Designing a minibinder for a putative pre-16S rRNA nuclease

The site on this putative pre-16S rRNA nuclease from Isosphaeraceae poses a problem of mixed chemistry. Nonpolar side chains lie among charged and polar groups across helices, strands and loops, and a binder has to cover that surface while compensating for the water it displaces. Every structure and binding effect described here is computed, not measured.

Target sequence: MNRILGLDFGLRRVGVAVSDPDRRIASPVEVYERRADRADSGYFRAMVEEYRVDRIVIGLPLLGHGDEGPSARLARAWGAWLSSQTGVPVWFVDERYTTVEAEELLRSGGLKASRRRSLRDMVAAQLLLQAYLDAGCPEADPPASPLDDPGQASEEGDVS

Starting binder: SSPYGFTEEQLENQIKFIIRQGRKITKDDSNPRDIILALVISTSLFLKEYAGEINEEVAFEIVKYLLKELGVDAPEELIREVLKLLLPKLRQ

Predicted structure:
Amino acid sequence: MNRILGLDFGLRRVGVAVSDPDRRIASPVEVYERRADRADSGYFRAMVEEYRVDRIVIGLPLLGHGDEGPSARLARAWGAWLSSQTGVPVWFVDERYTTVEAEELLRSGGLKASRRRSLRDMVAAQLLLQAYLDAGCPEADPPASPLDDPGQASEEGDVS
Amino acid sequence: SSPYGFTEEQLENQIKFIIRQGRKITKDDSNPRDIILALVISTSLFLKEYAGEINEEVAFEIVKYLLKELGVDAPEELIREVLKLLLPKLRQ
Repeated sequence: MNRILGLDFGLRRVGVAVSDPDRRIASPVEVYERRADRADSGYFRAMVEEYRVDRIVIGLPLLGHGDEGPSARLARAWGAWLSSQTGVPVWFVDERYTTVEAEELLRSGGLKASRRRSLRDMVAAQLLLQAYLDAGCPEADPPASPLDDPGQASEEGDVS
Repeated sequence: SSPYGFTEEQLENQIKFIIRQGRKITKDDSNPRDIILALVISTSLFLKEYAGEINEEVAFEIVKYLLKELGVDAPEELIREVLKLLLPKLRQ
């Protein structure tokens, strides 16, 4: 079975995790620092090829009661772009609880706040992907469309 | 198959990914405690999913092996300290 890539979306950094071929366990890969679109496209296309990824799951940074704010809209636009670049469908999941869980684990283990950011982002990606796998890999929303779907192209730039 | 509920292939595959995590942490100039925290979390999640439980001595041996493979010199007591602190939360 092909692997699932789990991404903890951020404006400057993306936490990256990947499933095993049986889609049972999430493992961390790294924290990717975002660059220009061409470099980012190259990085994620290489990840999809290397791990034989056929699905991408992106955490949505929702507001406290589950509403989408500007960050969630940016994550959705980025997911649509990423799907167009990699040819792999993208699904979105609520990341609120896994981000809190990652921070609490690291604090309980004695990690100082000043050192937690990169490790937290990686653990959060791992935990959100693990939660997705544990839920049976649900397809809650339609995947982001590739650019070669002209009848359904979305206007991603008009929400900011 | 292992008496702990996972195969040698499952463990080998997980070790590869955990080592990647450890190398990123080492590159970020982290102290041994940060590395052990990351290794304990990843090892414990593997055991929970494949073995159905987090056996502390199995986790300890896996983390010790991973530290050796990463070239990280850390006292065994630090591994046990981190396990003692994290396992109650990880087992929930």

Each step mutates the template, meaning the best binder so far.

Step 1. Gln10→Gly + Asp34→Asn changes a helix 1 residue with no lasting target contact and a helix 2 residue that grazes target Leu111 and Leu119. The variant underperforms in silico, so the start remains the template. No reliable binding pose emerges. Glycine may destabilize the helix, or the lost charge may matter; the two effects cannot be separated.

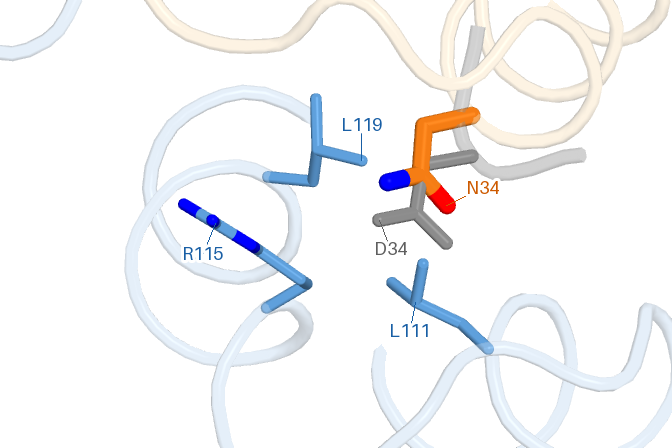
Asp34→Asn near target Leu111, Arg115 and Leu119, with the old side chain gray, the new one orange and target residues blue. Only one of the repeated predictions is pictured each time, with dashes for its possible hydrogen bonds; some don't hold up in repeat predictions, and the text doesn't count them.

Step 2. Gln21→Asn + Leu45→Ile alters a helix 1 contact with target Pro28 and a helix 2 contact with target Gln126. This pair outperforms the template in silico and is carried forward. Asn21 meets target Val29 and hydrogen-bonds to Tyr51, while Ile45 spans target Ile25, Gln126 and Gln130. Either the new hydrogen bond or the broader packing could be responsible.

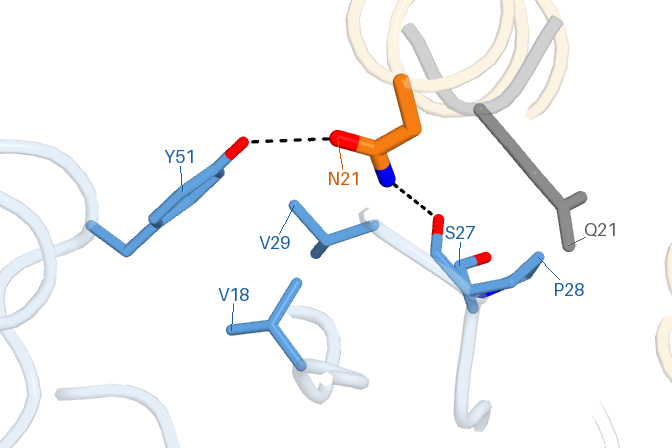
Gln21→Asn near target Pro28, Val29 and Tyr51, with the old binder overlaid on the new pose.

Step 3. Ile45→Lys replaces the side chain lying against target Ile25, Gln126 and Gln130. In silico it underperforms, and isoleucine stays. The variant cannot be placed with confidence, plausibly because a flexible, charged residue fits poorly where a compact hydrocarbon sat.

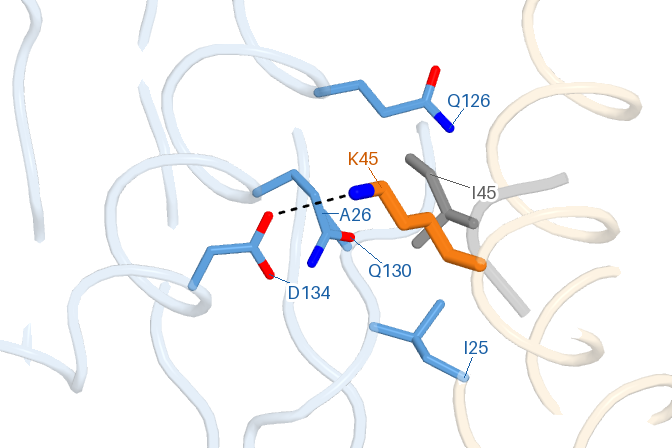
Ile45→Lys beside target Ile25, Gln126, Gln130 and Asp134.

Step 4. Ile41→Gln puts an amide at the helix 2 position touching target Val123. It underperforms by a wide margin in silico and is dropped. There is no dependable pose to inspect, but covering a polar group with nonpolar surface probably costs hydration without returning hydrogen bonds.

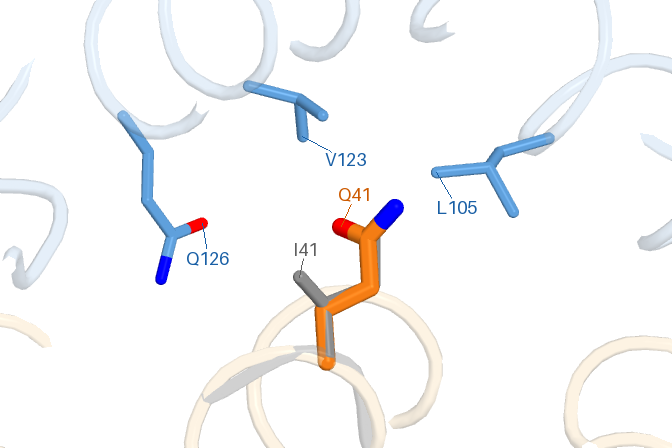
Ile41→Gln near target Leu105, Val123 and Gln126, with the variant overlaid on the earlier design's pose.

Step 5. Lys24→Glu + Ile45→Val reverses a helix 1 charge next to target Val29 and Glu30, and shortens the residue against target Ile25, Gln126 and Gln130. The result underperforms severely in silico, leaving the template unchanged. Its binding mode is uncertain. Repulsion from target Glu30 and thinner packing by valine are both reasonable suspects.

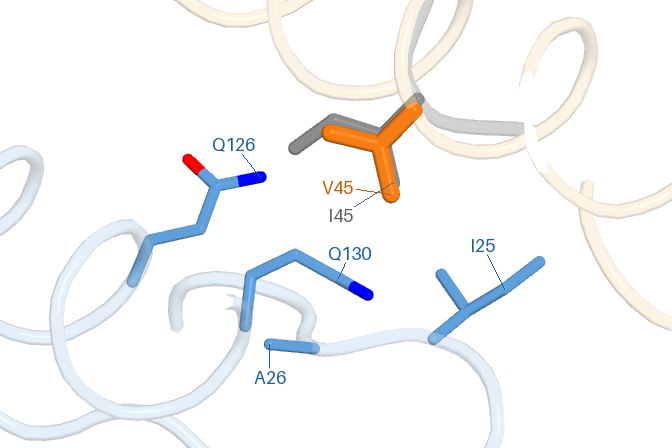
Ile45→Val beside target Ile25, Gln126 and Gln130.

Step 6. Asp29→Tyr changes a binder loop residue that has no consistent partner on the target. The mutant outperforms in silico and becomes the template. Tyr29 rests against target Leu119 and hydrogen-bonds to its backbone and to target Ser118. The larger side chain apparently bridges a gap, offering a ring for packing and a hydroxyl for polar partners.

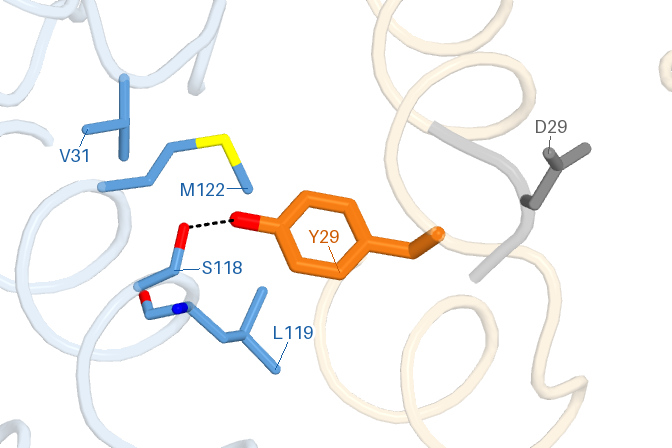
Asp29→Tyr near target Ser118, Leu119 and Met122, with the old binder overlaid on the new pose.

Step 7. Leu37→Val + Glu49→Thr changes two helix 2 residues. Leu37 touches target Leu106, Gly109 and Leu111; Glu49 makes a backbone hydrogen bond to target Arg24, contacts Ile25 and sits near Asp134. Together the mutations outperform the template in silico, and both are kept. Val37 retains target Gly109 and Leu111, while Thr49 keeps the hydrogen bond and lies against target Arg24 and Ile25. Relief of repulsion from Asp134 is a likely contributor, though neither mutation is tested alone.

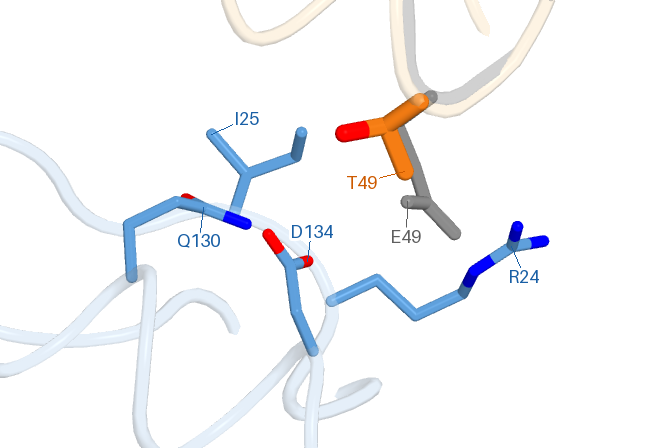
Glu49→Thr beside target Arg24, Ile25 and Asp134.

Step 8. Arg20→Tyr replaces a helix 1 residue that hydrogen-bonds to the backbone of target Glu50, touches Tyr51 and lies close to Arg3. Tyrosine outperforms arginine in silico and joins the template. It contacts target Glu50 and Tyr51 and hydrogen-bonds to the former. It probably helps by preserving these interactions without holding a positive charge near target Arg3.

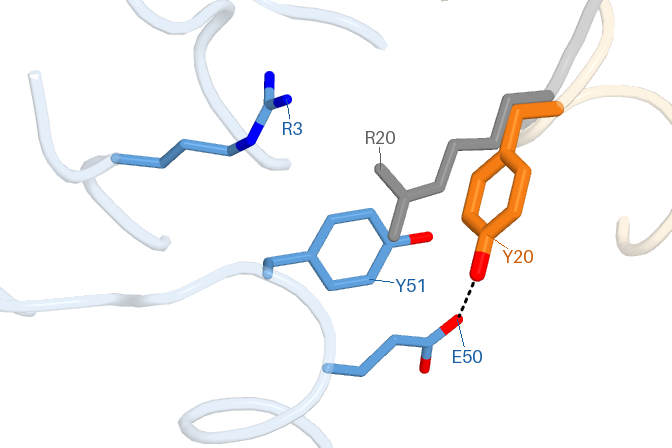
Arg20→Tyr with target Arg3, Glu50 and Tyr51.

Step 9. Tyr50→Ala + Lys89→Arg alters a helix 2 ring against target Arg24 and Ile25, and a helix 4 residue that touches target Ser108 and salt-bridges to Glu104. Performance in silico is about level, so neither is adopted. Ala50 loses contact, while Arg89 keeps the salt bridge and reaches target Leu105. The ring may be dispensable, or new contacts, including those of binder Phe6 and Gln14, may offset its loss.

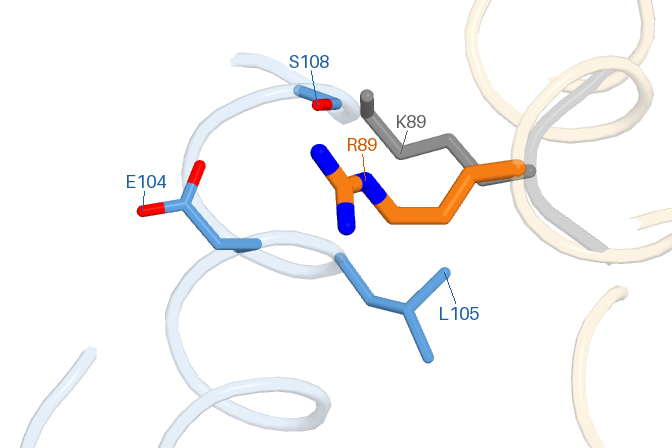
Lys89→Arg beside target Glu104, Leu105 and Ser108.

Step 10. Arg33→Ser shortens a helix 2 residue that hydrogen-bonds to the backbone of target Gly109 and lies along Gly110 and Leu111. This underperforms heavily in silico, and arginine is retained. Ser33 only brushes target Leu111, and binder Val37 loses its contact with Gly109. Serine seems too short to hold this target loop, whose glycines leave the backbone accessible to a long hydrogen-bond donor.

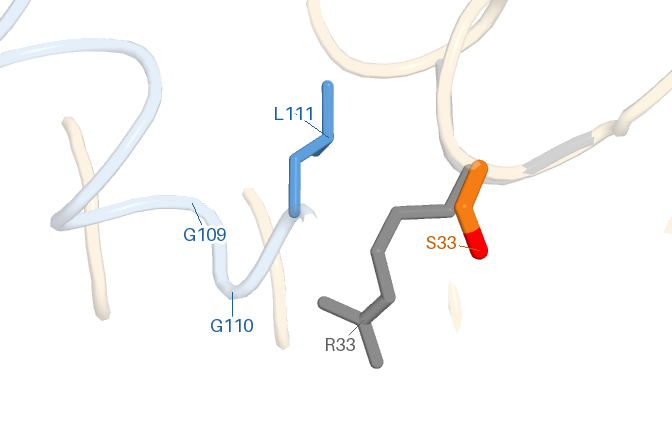
Arg33→Ser with target Gly109, Gly110 and Leu111.

Step 11. Ala38→Leu enlarges a helix 2 residue with no persistent target contact. It outperforms the template in silico and is carried forward. Leu38 makes only glancing contact with target Leu119, Met122 and Val123, and binder Ile41 loses its contact with Val123. Leucine may fill some nonpolar space, but the contacts do not clearly explain the gain.

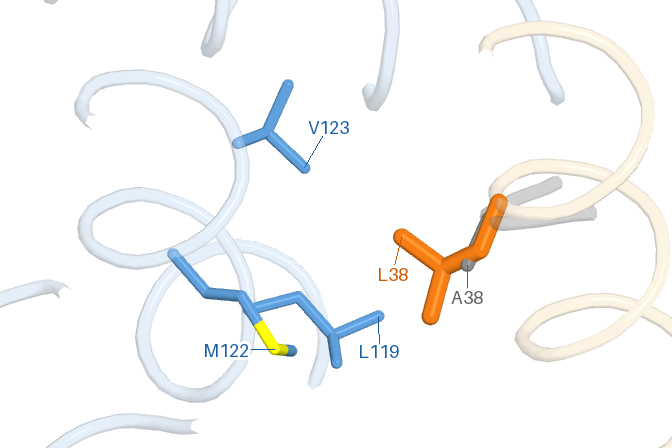
Ala38→Leu near target Leu119, Met122 and Val123.

Step 12. Ile25→Trp + Thr49→Trp replaces the binder's own Ile25, on helix 1 against target Pro28 and Met122, and the threonine against target Arg24 and Ile25. The double mutant underperforms in silico and is set aside. Trp25 hydrogen-bonds to the target backbone at Pro28 and Val29 but gives up Met122; Trp49 keeps its neighbors but loses the backbone hydrogen bond. One or both rings may be too bulky.

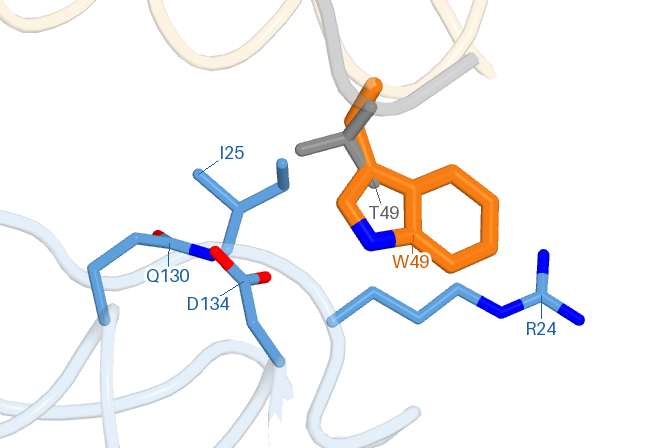
Thr49→Trp beside target Arg24, Ile25, Gln130 and Asp134.

Step 13. Asn21→Gly + Val82→Leu changes a residue now hydrogen-bonded to target Ser27 and Tyr51, and a helix 4 residue just reaching target Gly109. In silico the pair underperforms, so the template stands. Leu82 settles against Gly109, but Gly21 only skims target Pro28. Lost hydrogen bonds and a more flexible helix 1 may outweigh the added packing.

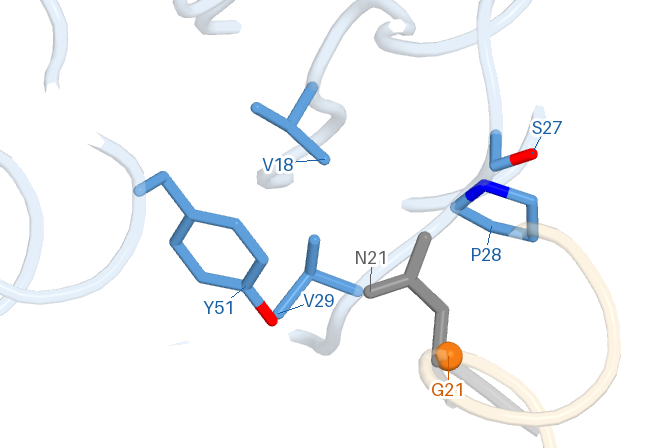
Asn21→Gly near target Ser27, Pro28 and Tyr51.

Step 14. Asp28→Lys reverses a helix 1 charge close to target Glu30. The variant roughly ties the template in silico and is not kept. Lys28 hydrogen-bonds to the backbone of target Val31. Removing the like-charge pair brings no evident benefit, perhaps because water already screens it.

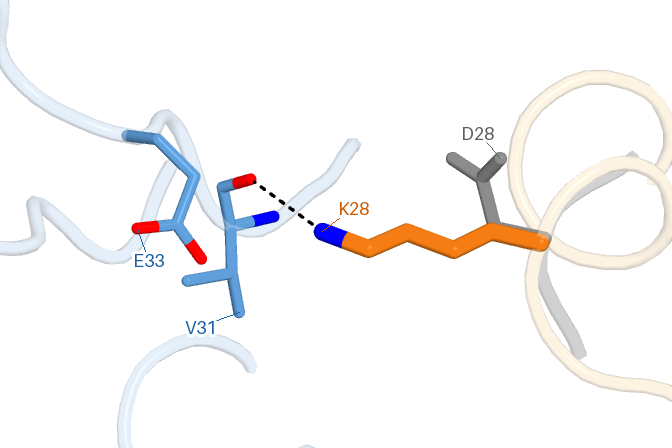
Asp28→Lys near target Val31 and Glu33.

Step 15. Phe17→Met + Val37→Ile changes the helix 1 ring covering target Val18, Ser19, Asp20 and Ser27, and the valine against target Gly109 and Leu111. There is little difference in silico, and the template is retained. Met17 contacts target Asp20, Ile25 and Ser27, while Ile37 keeps valine's partners. Both positions appear to accept similar nonpolar residues, although opposing effects could cancel.

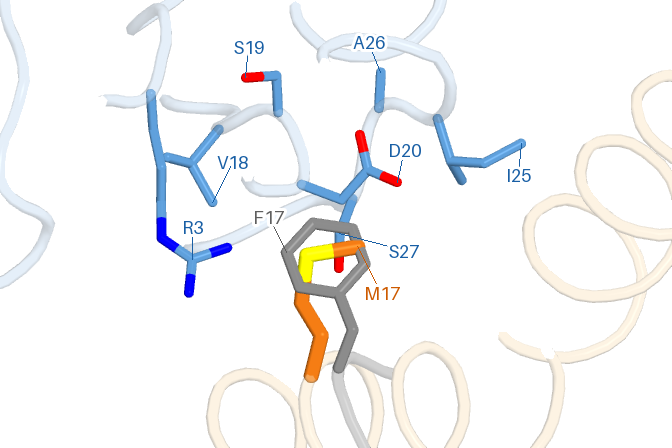
Phe17→Met among target Val18, Asp20, Ile25 and Ser27.

Step 16. Ile41→Arg replaces a side chain that now rests on target Leu105. Arginine greatly underperforms in silico and is rejected. It touches target Leu105, Gln126 and Leu127 and hydrogen-bonds to Gln126, yet these contacts probably cannot repay the cost of burying a charge among leucines. Glutamine's result here fits the same preference for a nonpolar residue.

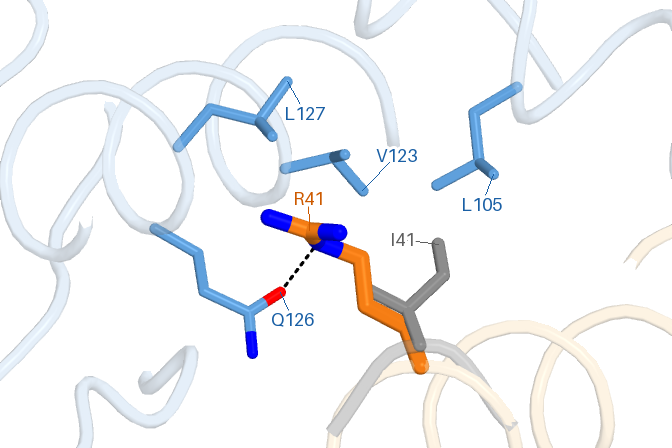
Ile41→Arg among target Leu105, Val123, Gln126 and Leu127.

The best design overall is the template from step 11, carrying Arg20→Tyr + Gln21→Asn + Asp29→Tyr + Leu37→Val + Ala38→Leu + Leu45→Ile + Glu49→Thr. It far outperforms the start in silico, and its interface is predicted with confidence.

Final binder: SSPYGFTEEQLENQIKFIIYNGRKITKDYSNPRDIIVLLVISTSIFLKTYAGEINEEVAFEIVKYLLKELGVDAPEELIREVLKLLLPKLRQ

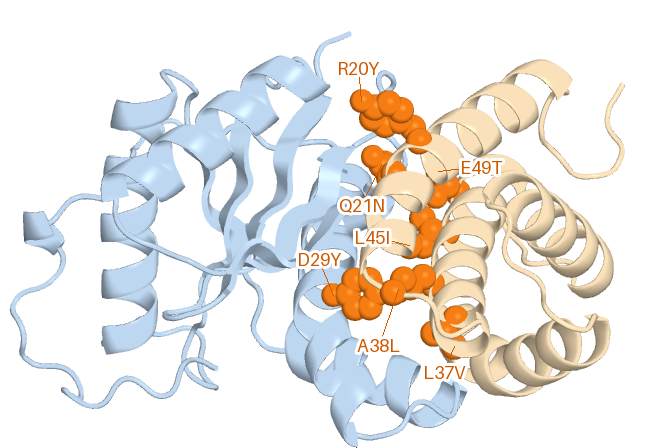
The whole final complex, with the target pale blue, the binder pale orange and side chains that differ from the start as orange spheres.

For this target, the predictions favor a nonpolar middle to binder helix 2: isoleucine at 41 near target Leu105, isoleucine at 45 against target Ile25, Gln126 and Gln130, and leucine over alanine at 38. Around that core they favor arginine at 33 to reach the target's Gly109 backbone, tyrosine at 29 against target Ser118 and Leu119, and tyrosine at 20 against target Glu50 and Tyr51. Paired mutations suggest, less firmly, a short hydrogen-bonding residue at binder position 21 and a small neutral one at 49, with some latitude at 17, 28, 37, 50 and 89.

The predictions disfavor polar or charged residues at binder position 41, lysine at 45 and a short side chain at 33. Glycine at 10 or 21, glutamate at 24, valine at 45 and tryptophan at 25 or 49 also deserve caution, although each appears only alongside another mutation.